# Designing a nanobody against a Paracoccus VbhA domain protein

The target is an antitoxin VbhA domain-containing protein from Paracoccus, possibly just one domain of it. The site is mostly helical, with some loop residues, and mixes hydrophobic and acidic side chains.

Target sequence: MSIPTLSAFTDDQLREAYAFQVRQGYRGDMGRTAAAMALLEDDGTIADDDMIERLAAEIGRAVEESGAHD

Starting nanobody: QVQLVESGGGMVQPGGSLRLSCAASGFTFSDYAMSWVRRAPGKGPEWVSTILPRRGRPYYADSVKGRFTISRDNAKNTLYLQMNSLKPEDTALYYCARESFSYRRGGNFDHWGQGTQVTVSS

In silico complex, binder last:
Amino acid sequence: MSIPTLSAFTDDQLREAYAFQVRQGYRGDMGRTAAAMALLEDDGTIADDDMIERLAAEIGRAVEESGAHD
Amino acid sequence: QVQLVESGGGMVQPGGSLRLSCAASGFTFSDYAMSWVRRAPGKGPEWVSTILPRRGRPYYADSVKGRFTISRDNAKNTLYLQMNSLKPEDTALYYCARESFSYRRGGNFDHWGQGTQVTVSS
């Protein structure tokens, strides 16, 4: 079984995906979820809700780490 | 060809309820996240709610949480929005949209319905 989401994306990719969704008007939990789905869609991954939720959580971590000085 | 057809709009008094429907065809409905987006007079589009593929975990804009419920019936290829405790601020043209979150394809909803008008006034 492969769980590619965490090993497939750098923190910069995670932050950029979220920033794009914020520009589209998605924020918070929906913004993180939309970013996760965008990354998986672009990667060609058929994702279930668990993969989406785990990647969205990683996006949240990456954004929080960068936002320590913003 | 992808088609999305909204229905169920109308005029209602504040505090009232409406149930919107969106009939989908031309794609595997259960594989897509679906959203409701609204356009109020003189304003740009505002995201209302999204439901994920298959199991359908819902998400809501803060302005509608606790009042609106998005749902899907994958066997009928239909998206729903139950709107309760309606306010004048909810007056808008409501669109059903198939989500594409990828910026490679423009980063917008990739297909829209014609919209259904909801008017909340005393």

All structures and binding effects here are computed with a model, not measured. Residues are numbered sequentially along each chain, not by an antibody scheme, and CDR1 to CDR3 are the binder's variable loops. Each variant is built on the best design so far and compared with it, and only improvements carry forward.

## L52→P and F109→W

Binder L52 in CDR2 rests on target T33 and M37, while F109 in CDR3 grazes target Y26. What happens when they become proline and tryptophan, respectively?

Prediction: The pair is predicted to destabilize the complex. No reliable pose emerges, so contacts cannot explain the loss, and neither change can be singled out.

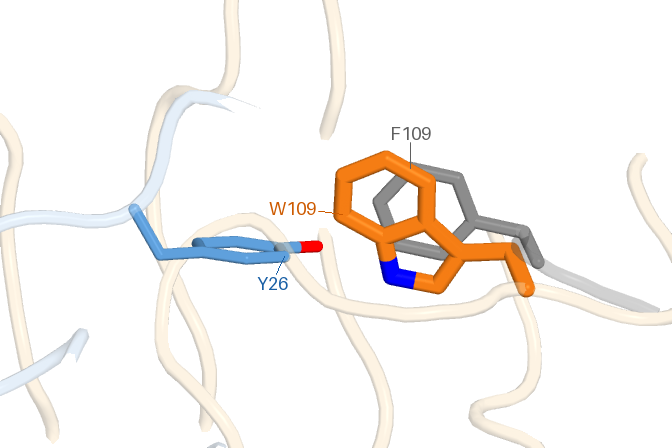
F109→W near target Y26, with the variant laid onto the earlier pose, the old side chain gray, the new one orange and the target blue. The close-ups each come from a single predicted structure, whose polar contacts are dashed; only those that persist from model to model count as bonds in the text.

## R105→S

Binder R105 in CDR3 only brushes target E41. How does a small, neutral serine compare?

Prediction: Computed stability is about the same, so arginine stays. Serine makes no lasting target contact, suggesting that this position contributes little at this stage.

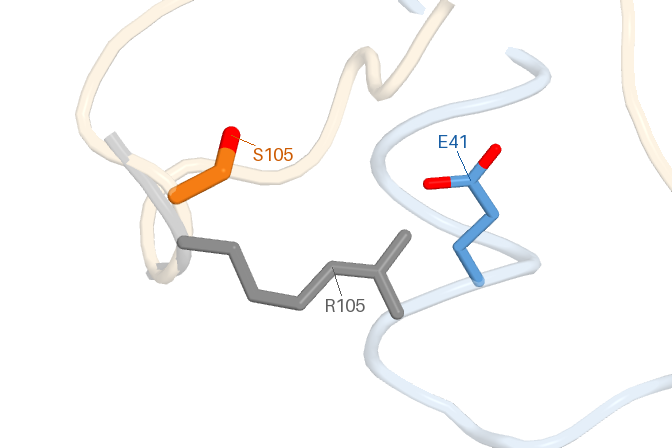
R105→S beside target E41.

## S100→K

Binder S100 in CDR3 makes marginal contact with target E41. What does a positively charged lysine do here?

Prediction: The change is predicted to leave stability essentially unchanged and is not kept. Lysine also just grazes E41, forming no salt bridge. Binder Y103 gains packing on target A38 and L39 while binder F101 loses contacts with target Q21 and Y26, so the effects may cancel.

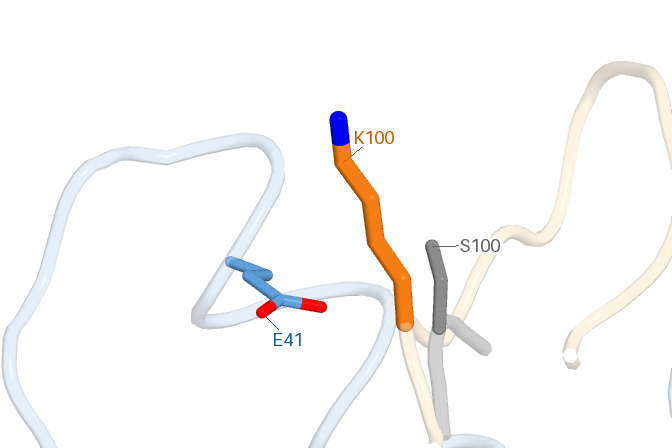
S100→K beside target E41.

## Y59→F

Binder Y59 in CDR2 lies against target D29, M30 and T33 and hydrogen-bonds to T33. What follows when phenylalanine removes its hydroxyl?

Prediction: This is predicted to stabilize the complex, and F59 carries forward. The ring keeps its packing partners, although the hydrogen bond goes, as does the salt bridge from binder R57 to target E53. The hydroxyl may not repay the cost of shedding its water.

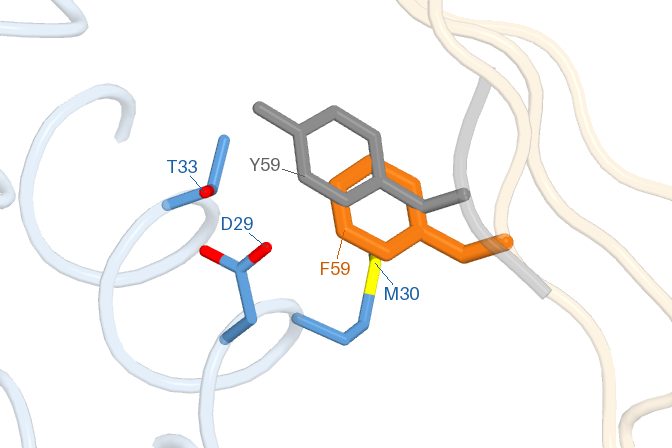
Y59→F against target D29, M30 and T33.

## R54→L

Binder R54 in CDR2 hydrogen-bonds to the backbone of target A47. How does a nonpolar leucine fare?

Prediction: Leucine is predicted to stabilize the complex and is kept. It lies against target D48, and its backbone hydrogen-bonds to target D49. Binder D31 now meets target I46 and binder A33 meets target M37, while some contacts lapse, including the bond from binder E99 to target Y26. The shorter side chain probably lets CDR2 settle differently.

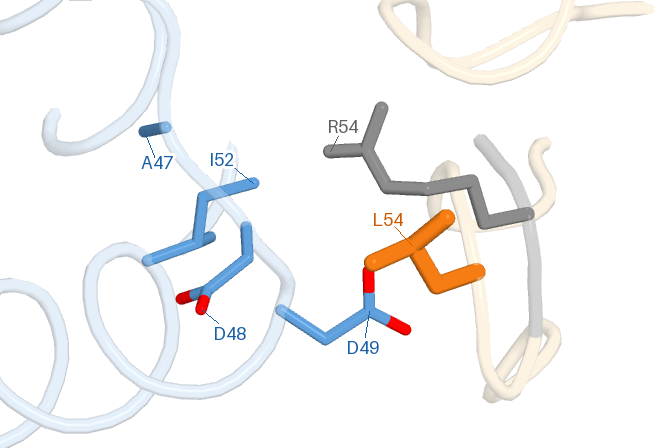
R54→L among target A47, D48, D49 and I52.

## P53→H and Y103→K

Binder P53 in CDR2 touches target I52, and Y103 in CDR3 leans on target F20. What comes of histidine at the first position and lysine at the second?

Prediction: Together they are predicted to destabilize the complex greatly. H53 makes a backbone hydrogen bond to target D49, but binder G56 loses its own. K103 still touches F20 yet sits near the like charge of target R23. A disturbed CDR2, repulsion or both could be responsible.

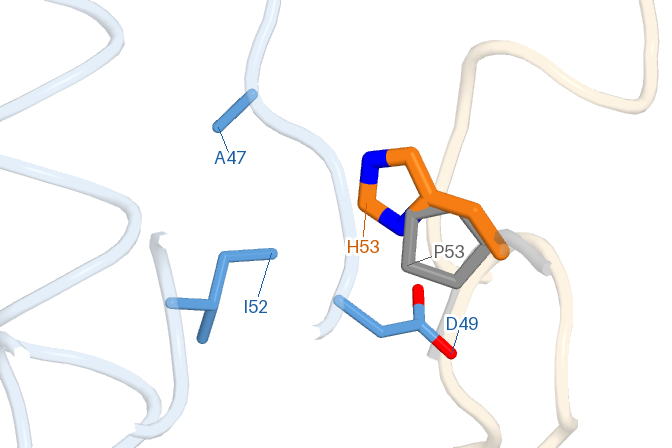
P53→H near target A47, D49 and I52.

## R55→E

Binder R55 in CDR2 forms a salt bridge with target D50 and a backbone hydrogen bond to target D49. What if glutamate reverses its charge?

Prediction: The reversal is predicted to destabilize the complex severely. Both interactions disappear, and E55 lies close to the negative D49. Trading attraction for repulsion on this acidic stretch is the likely cause.

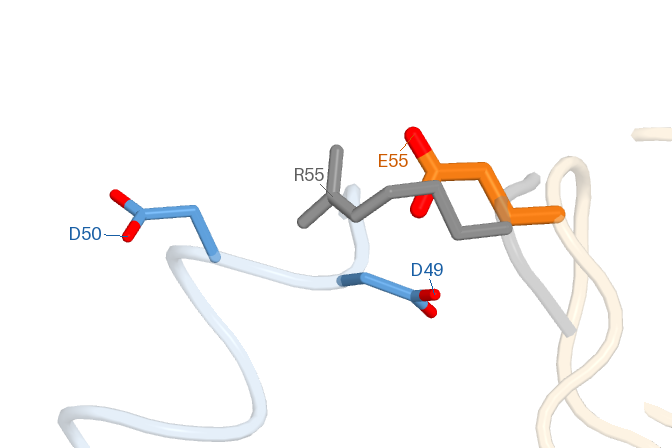
R55→E beside target D49 and D50.

## S102→L

Binder S102 in CDR3 hydrogen-bonds to target D42. How does the larger leucine compare?

Prediction: It is predicted to destabilize the complex. Leucine contacts target A38, E41 and D42, but the hydrogen bond is lost, along with a salt bridge from binder R105 to E41. Covering acidic groups with hydrocarbon probably costs more than the packing returns.

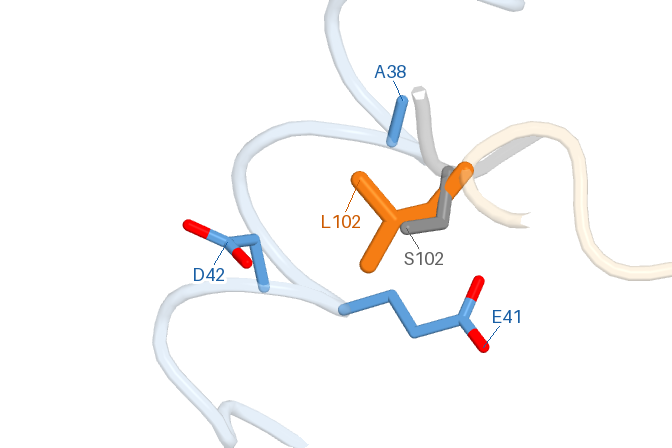
S102→L against target A38, E41 and D42.

## R57→G

In the best design so far, binder R57 in CDR2 forms salt bridges with target D29 and E53. What happens when glycine removes the side chain?

Prediction: Its removal is predicted to destabilize the complex sharply. The variant has no dependable pose, but the loss of a positive charge between these acids is a plausible reason.

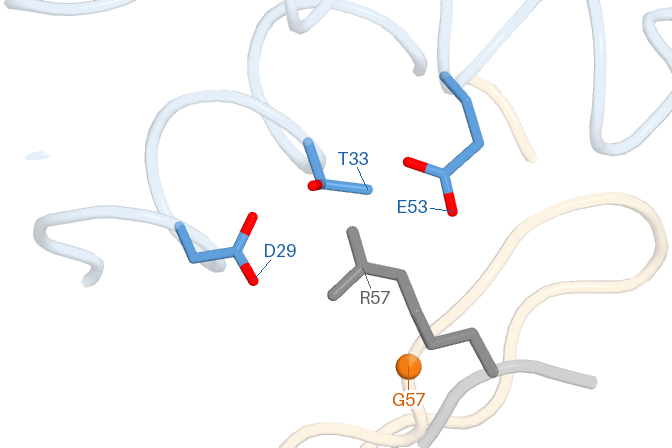
R57→G near target D29, T33 and E53, with the variant laid onto the earlier pose.

## F59→K and F109→M

Binder F59 covers target D29, M30 and T33, while binder F109 now has no consistent partner. What do lysine at 59 and methionine at 109 bring?

Prediction: This variant is predicted to destabilize the complex markedly, so both phenylalanines stay. Its pose is uncertain. Replacing the ring beside M30 with a charge may hurt, but the two changes cannot be separated.

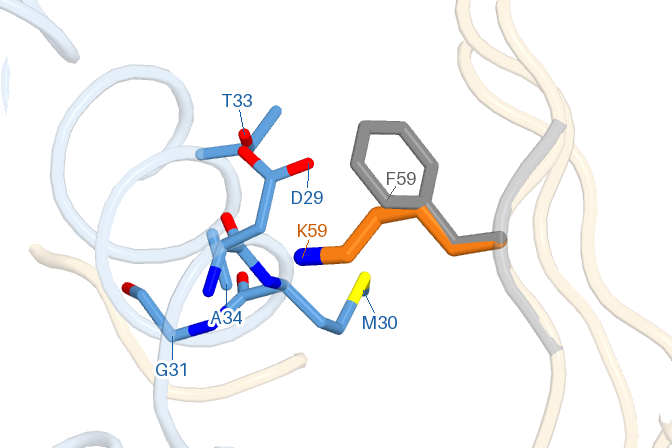
F59→K near target D29, M30, G31, T33 and A34, with the variant laid onto the earlier pose.

## T50→S

Binder T50 in CDR2 sits against target M30. Does it matter that serine lacks its methyl group?

Prediction: Modelled stability hardly moves, and threonine remains. Serine only skims M30, which suggests that the methyl contact is a minor one.

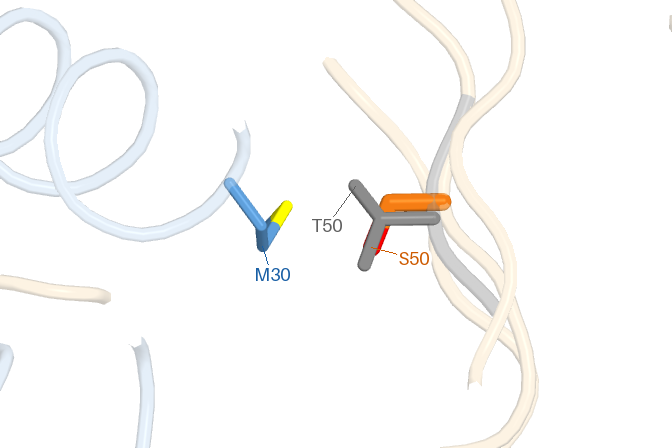
T50→S beside target M30.

## D31→N

Binder D31 in CDR1 rests on target I46. What is the effect of asparagine, similar in shape but neutral?

Prediction: The amide is predicted to stabilize the complex and joins the best design so far. N31 keeps the I46 contact, and binder E99 regains its hydrogen bond to target Y26. Removing a negative charge facing an acidic target probably helps.

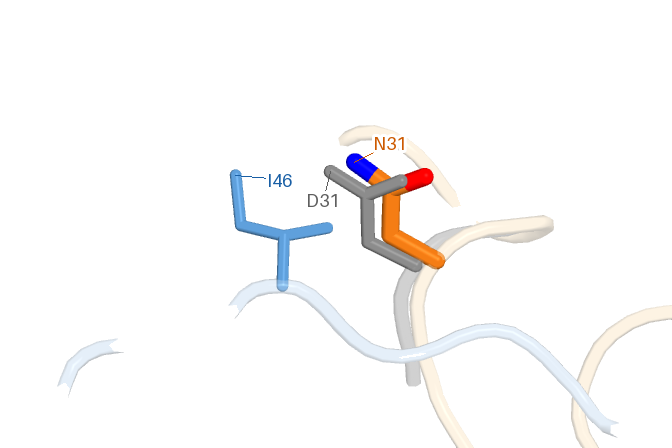
D31→N against target I46.

## L52→G

Binder L52 now nestles among target M37, D49, I52 and E53. How does the design respond to glycine?

Prediction: Glycine is predicted to destabilize the complex strongly. No trustworthy pose results, though deleting the side chain would plausibly leave a gap and loosen CDR2.

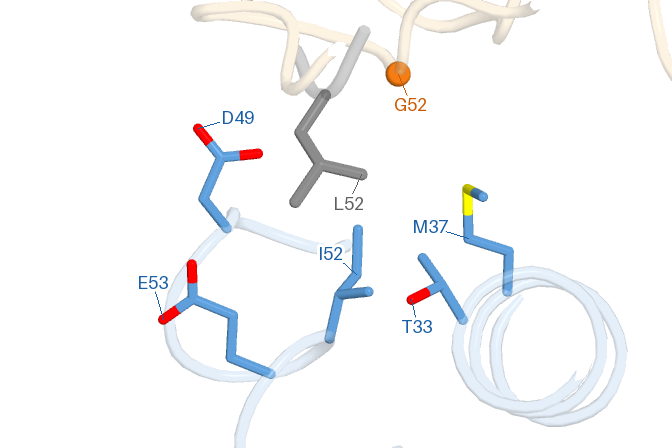
L52→G among target T33, M37, D49, I52 and E53.

## P53→H

Binder P53 still touches target I52. What does histidine do on its own?

Prediction: Alone, it is predicted to destabilize the complex greatly. H53 again bonds through its backbone to target D49, but binder L52 loses its packing on target I52 and E53. Histidine may distort the loop, and it could account for the earlier paired result, though Y103→K remains untested alone.

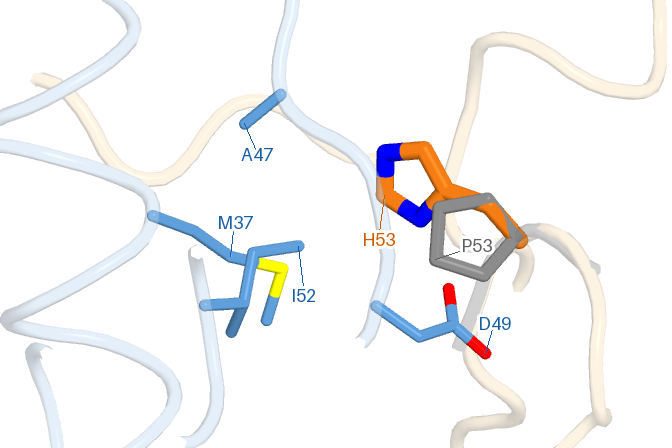
P53→H near target M37, A47, D49 and I52.

## E99→R and G106→R

In CDR3, binder E99 hydrogen-bonds to target Y26, and binder G106 has no regular contact. What if both become arginine?

Prediction: The two arginines are predicted to stabilize the complex, and both are kept. R99 merely brushes Y26, and R106 grazes target F20 and Q24. These light contacts explain little. A more positive loop may suit the acidic target, but neither change can take the credit alone.

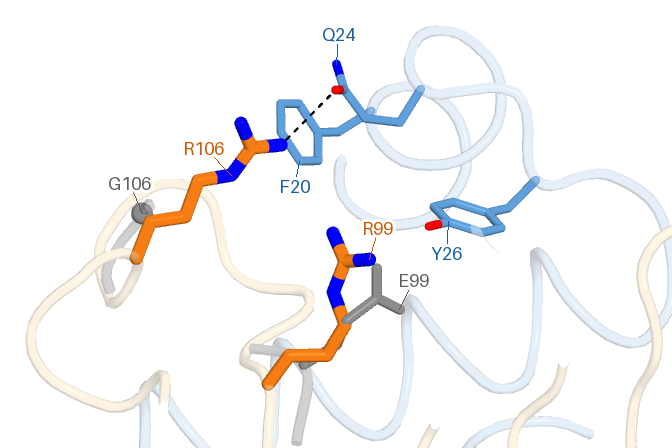
E99→R and G106→R near target F20, Q24 and Y26.

## P53→Y

Binder P53 sets its small ring against target I52. How does tyrosine's aromatic ring compare?

Prediction: Tyrosine is predicted to destabilize the complex by a wide margin. Its pose cannot be placed with confidence. Taken with histidine, it suggests that this turn needs proline's compactness, its constrained backbone or both.

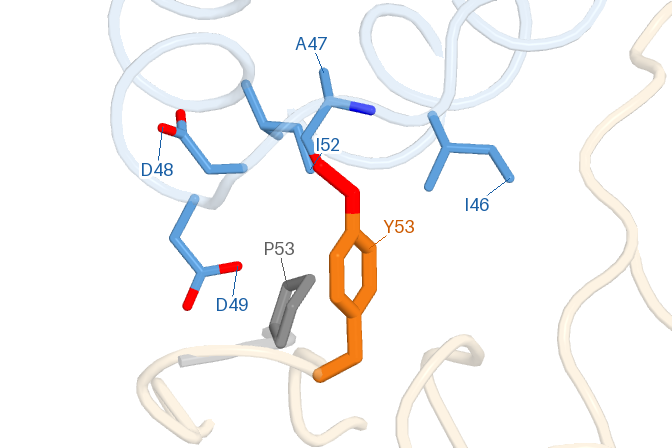
P53→Y near target I46, A47, D48, D49 and I52.

## L52→I

Binder L52 at this point contacts target D49, I52 and E53. What happens with its isomer, isoleucine?

Prediction: The swap is predicted to destabilize the complex severely. The new side chain meets target M37 instead, and binder L54 loses its backbone hydrogen bond to D49. Branching nearer the backbone probably alters how CDR2 sits, so hydrophobicity alone seems insufficient.

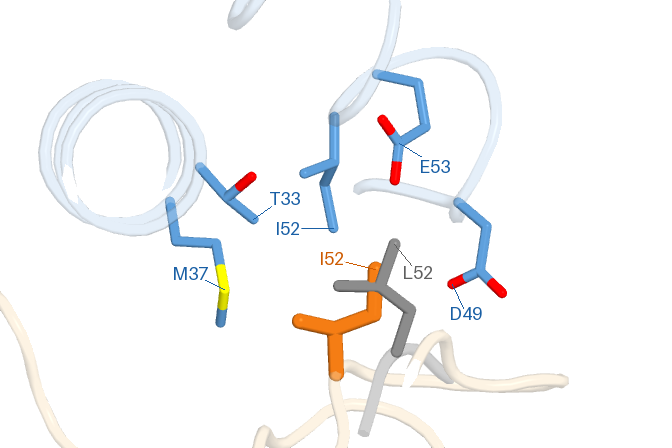
Binder L52→I among target T33, M37, D49, I52 and E53.

## S100→G

Binder S100 now hydrogen-bonds to target E41. What does glycine do in its place?

Prediction: The change is predicted to destabilize the complex greatly. G100 hardly reaches E41, the pose shifts, and binder F101 loses contact with target Q21, Y26 and M30. Since lysine is tolerated in an earlier design, glycine's flexibility may matter more than the missing hydroxyl.

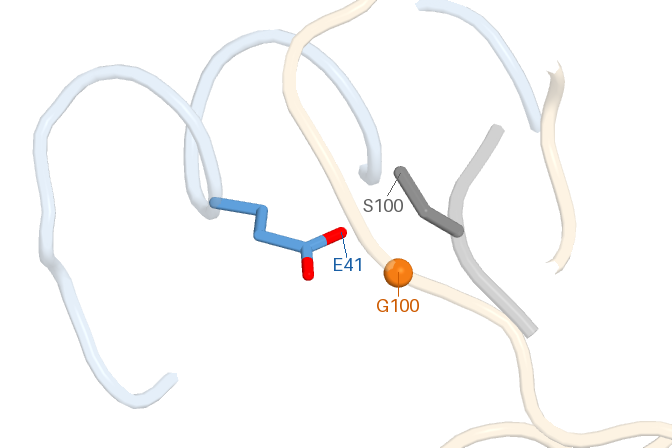
S100→G beside target E41.

## F101→Q

Binder F101 in CDR3 fits among target Y26, M30, A34 and M37, with a backbone hydrogen bond to target Q21. How does polar glutamine fare?

Prediction: Glutamine is predicted to destabilize the complex strongly. It makes only a glancing contact with target E41, while binder Y103 and R104 lose their packing on target F20 and D42, respectively. The ring likely anchors CDR3 in this hydrophobic patch.

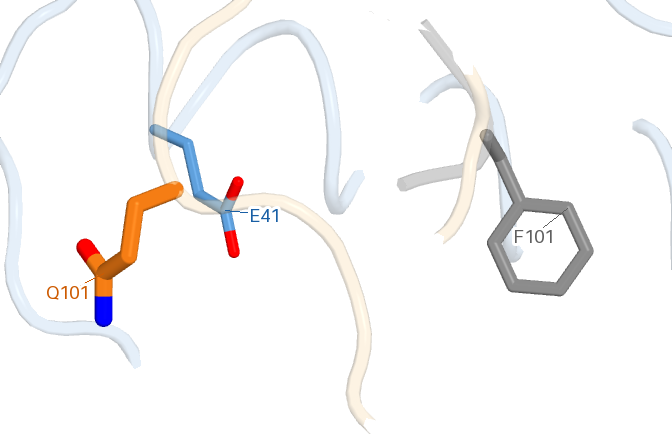
F101→Q near target E41, with the old binder laid onto the new pose.

## Which design is best overall?

The best design carries D31→N, R54→L, Y59→F, E99→R and G106→R. Together these changes are predicted to stabilize the complex greatly relative to the start, and the interface is modelled with confidence.

Final nanobody: QVQLVESGGGMVQPGGSLRLSCAASGFTFSNYAMSWVRRAPGKGPEWVSTILPLRGRPFYADSVKGRFTISRDNAKNTLYLQMNSLKPEDTALYYCARRSFSYRRRGNFDHWGQGTQVTVSS

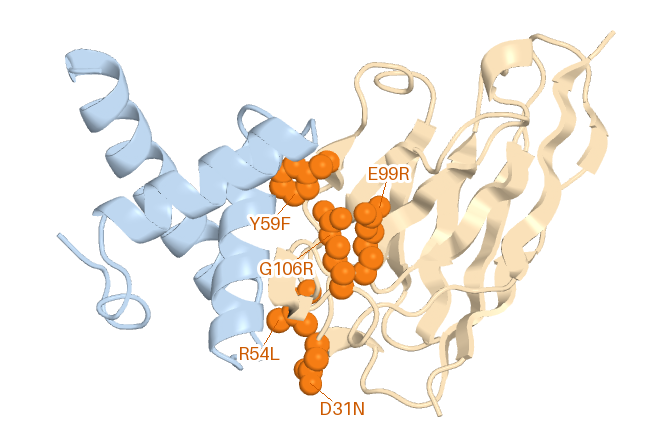
The whole final complex, with the target pale blue, the binder pale orange and side chains that differ from the start as orange spheres.

## What does this target want from a binder?

The predictions favor aromatic rings on the hydrophobic surface around target M30. Binder F101 sits among target Y26, M30, A34 and M37, framework W47 covers Y26 and M30, and position 59 does better with phenylalanine than tyrosine.

In CDR2, they favor a precise shape. Binder L52 and P53 fit against target I52, and the backbone of binder L54, R55 and G56 hydrogen-bonds to target D49.

Around the target's acids, they favor positive or small polar side chains. Binder R55 pairs with target D50, and binder R57 with target D29 and E53. Binder S100, S102, R104 and R105 engage target E41 and D42, although R105 appears dispensable in the starting design. Neutral N31 and the R99 and R106 pair fit the same preference for less negative charge on the binder.

The predictions argue against glycine at binder 52, 57 or 100, isoleucine at 52, aromatic rings at 53, an acid at 55, glutamine at 101 and leucine at 102. Even a conservative change or an added contact may be costly if it disturbs how the neighboring residues meet the target.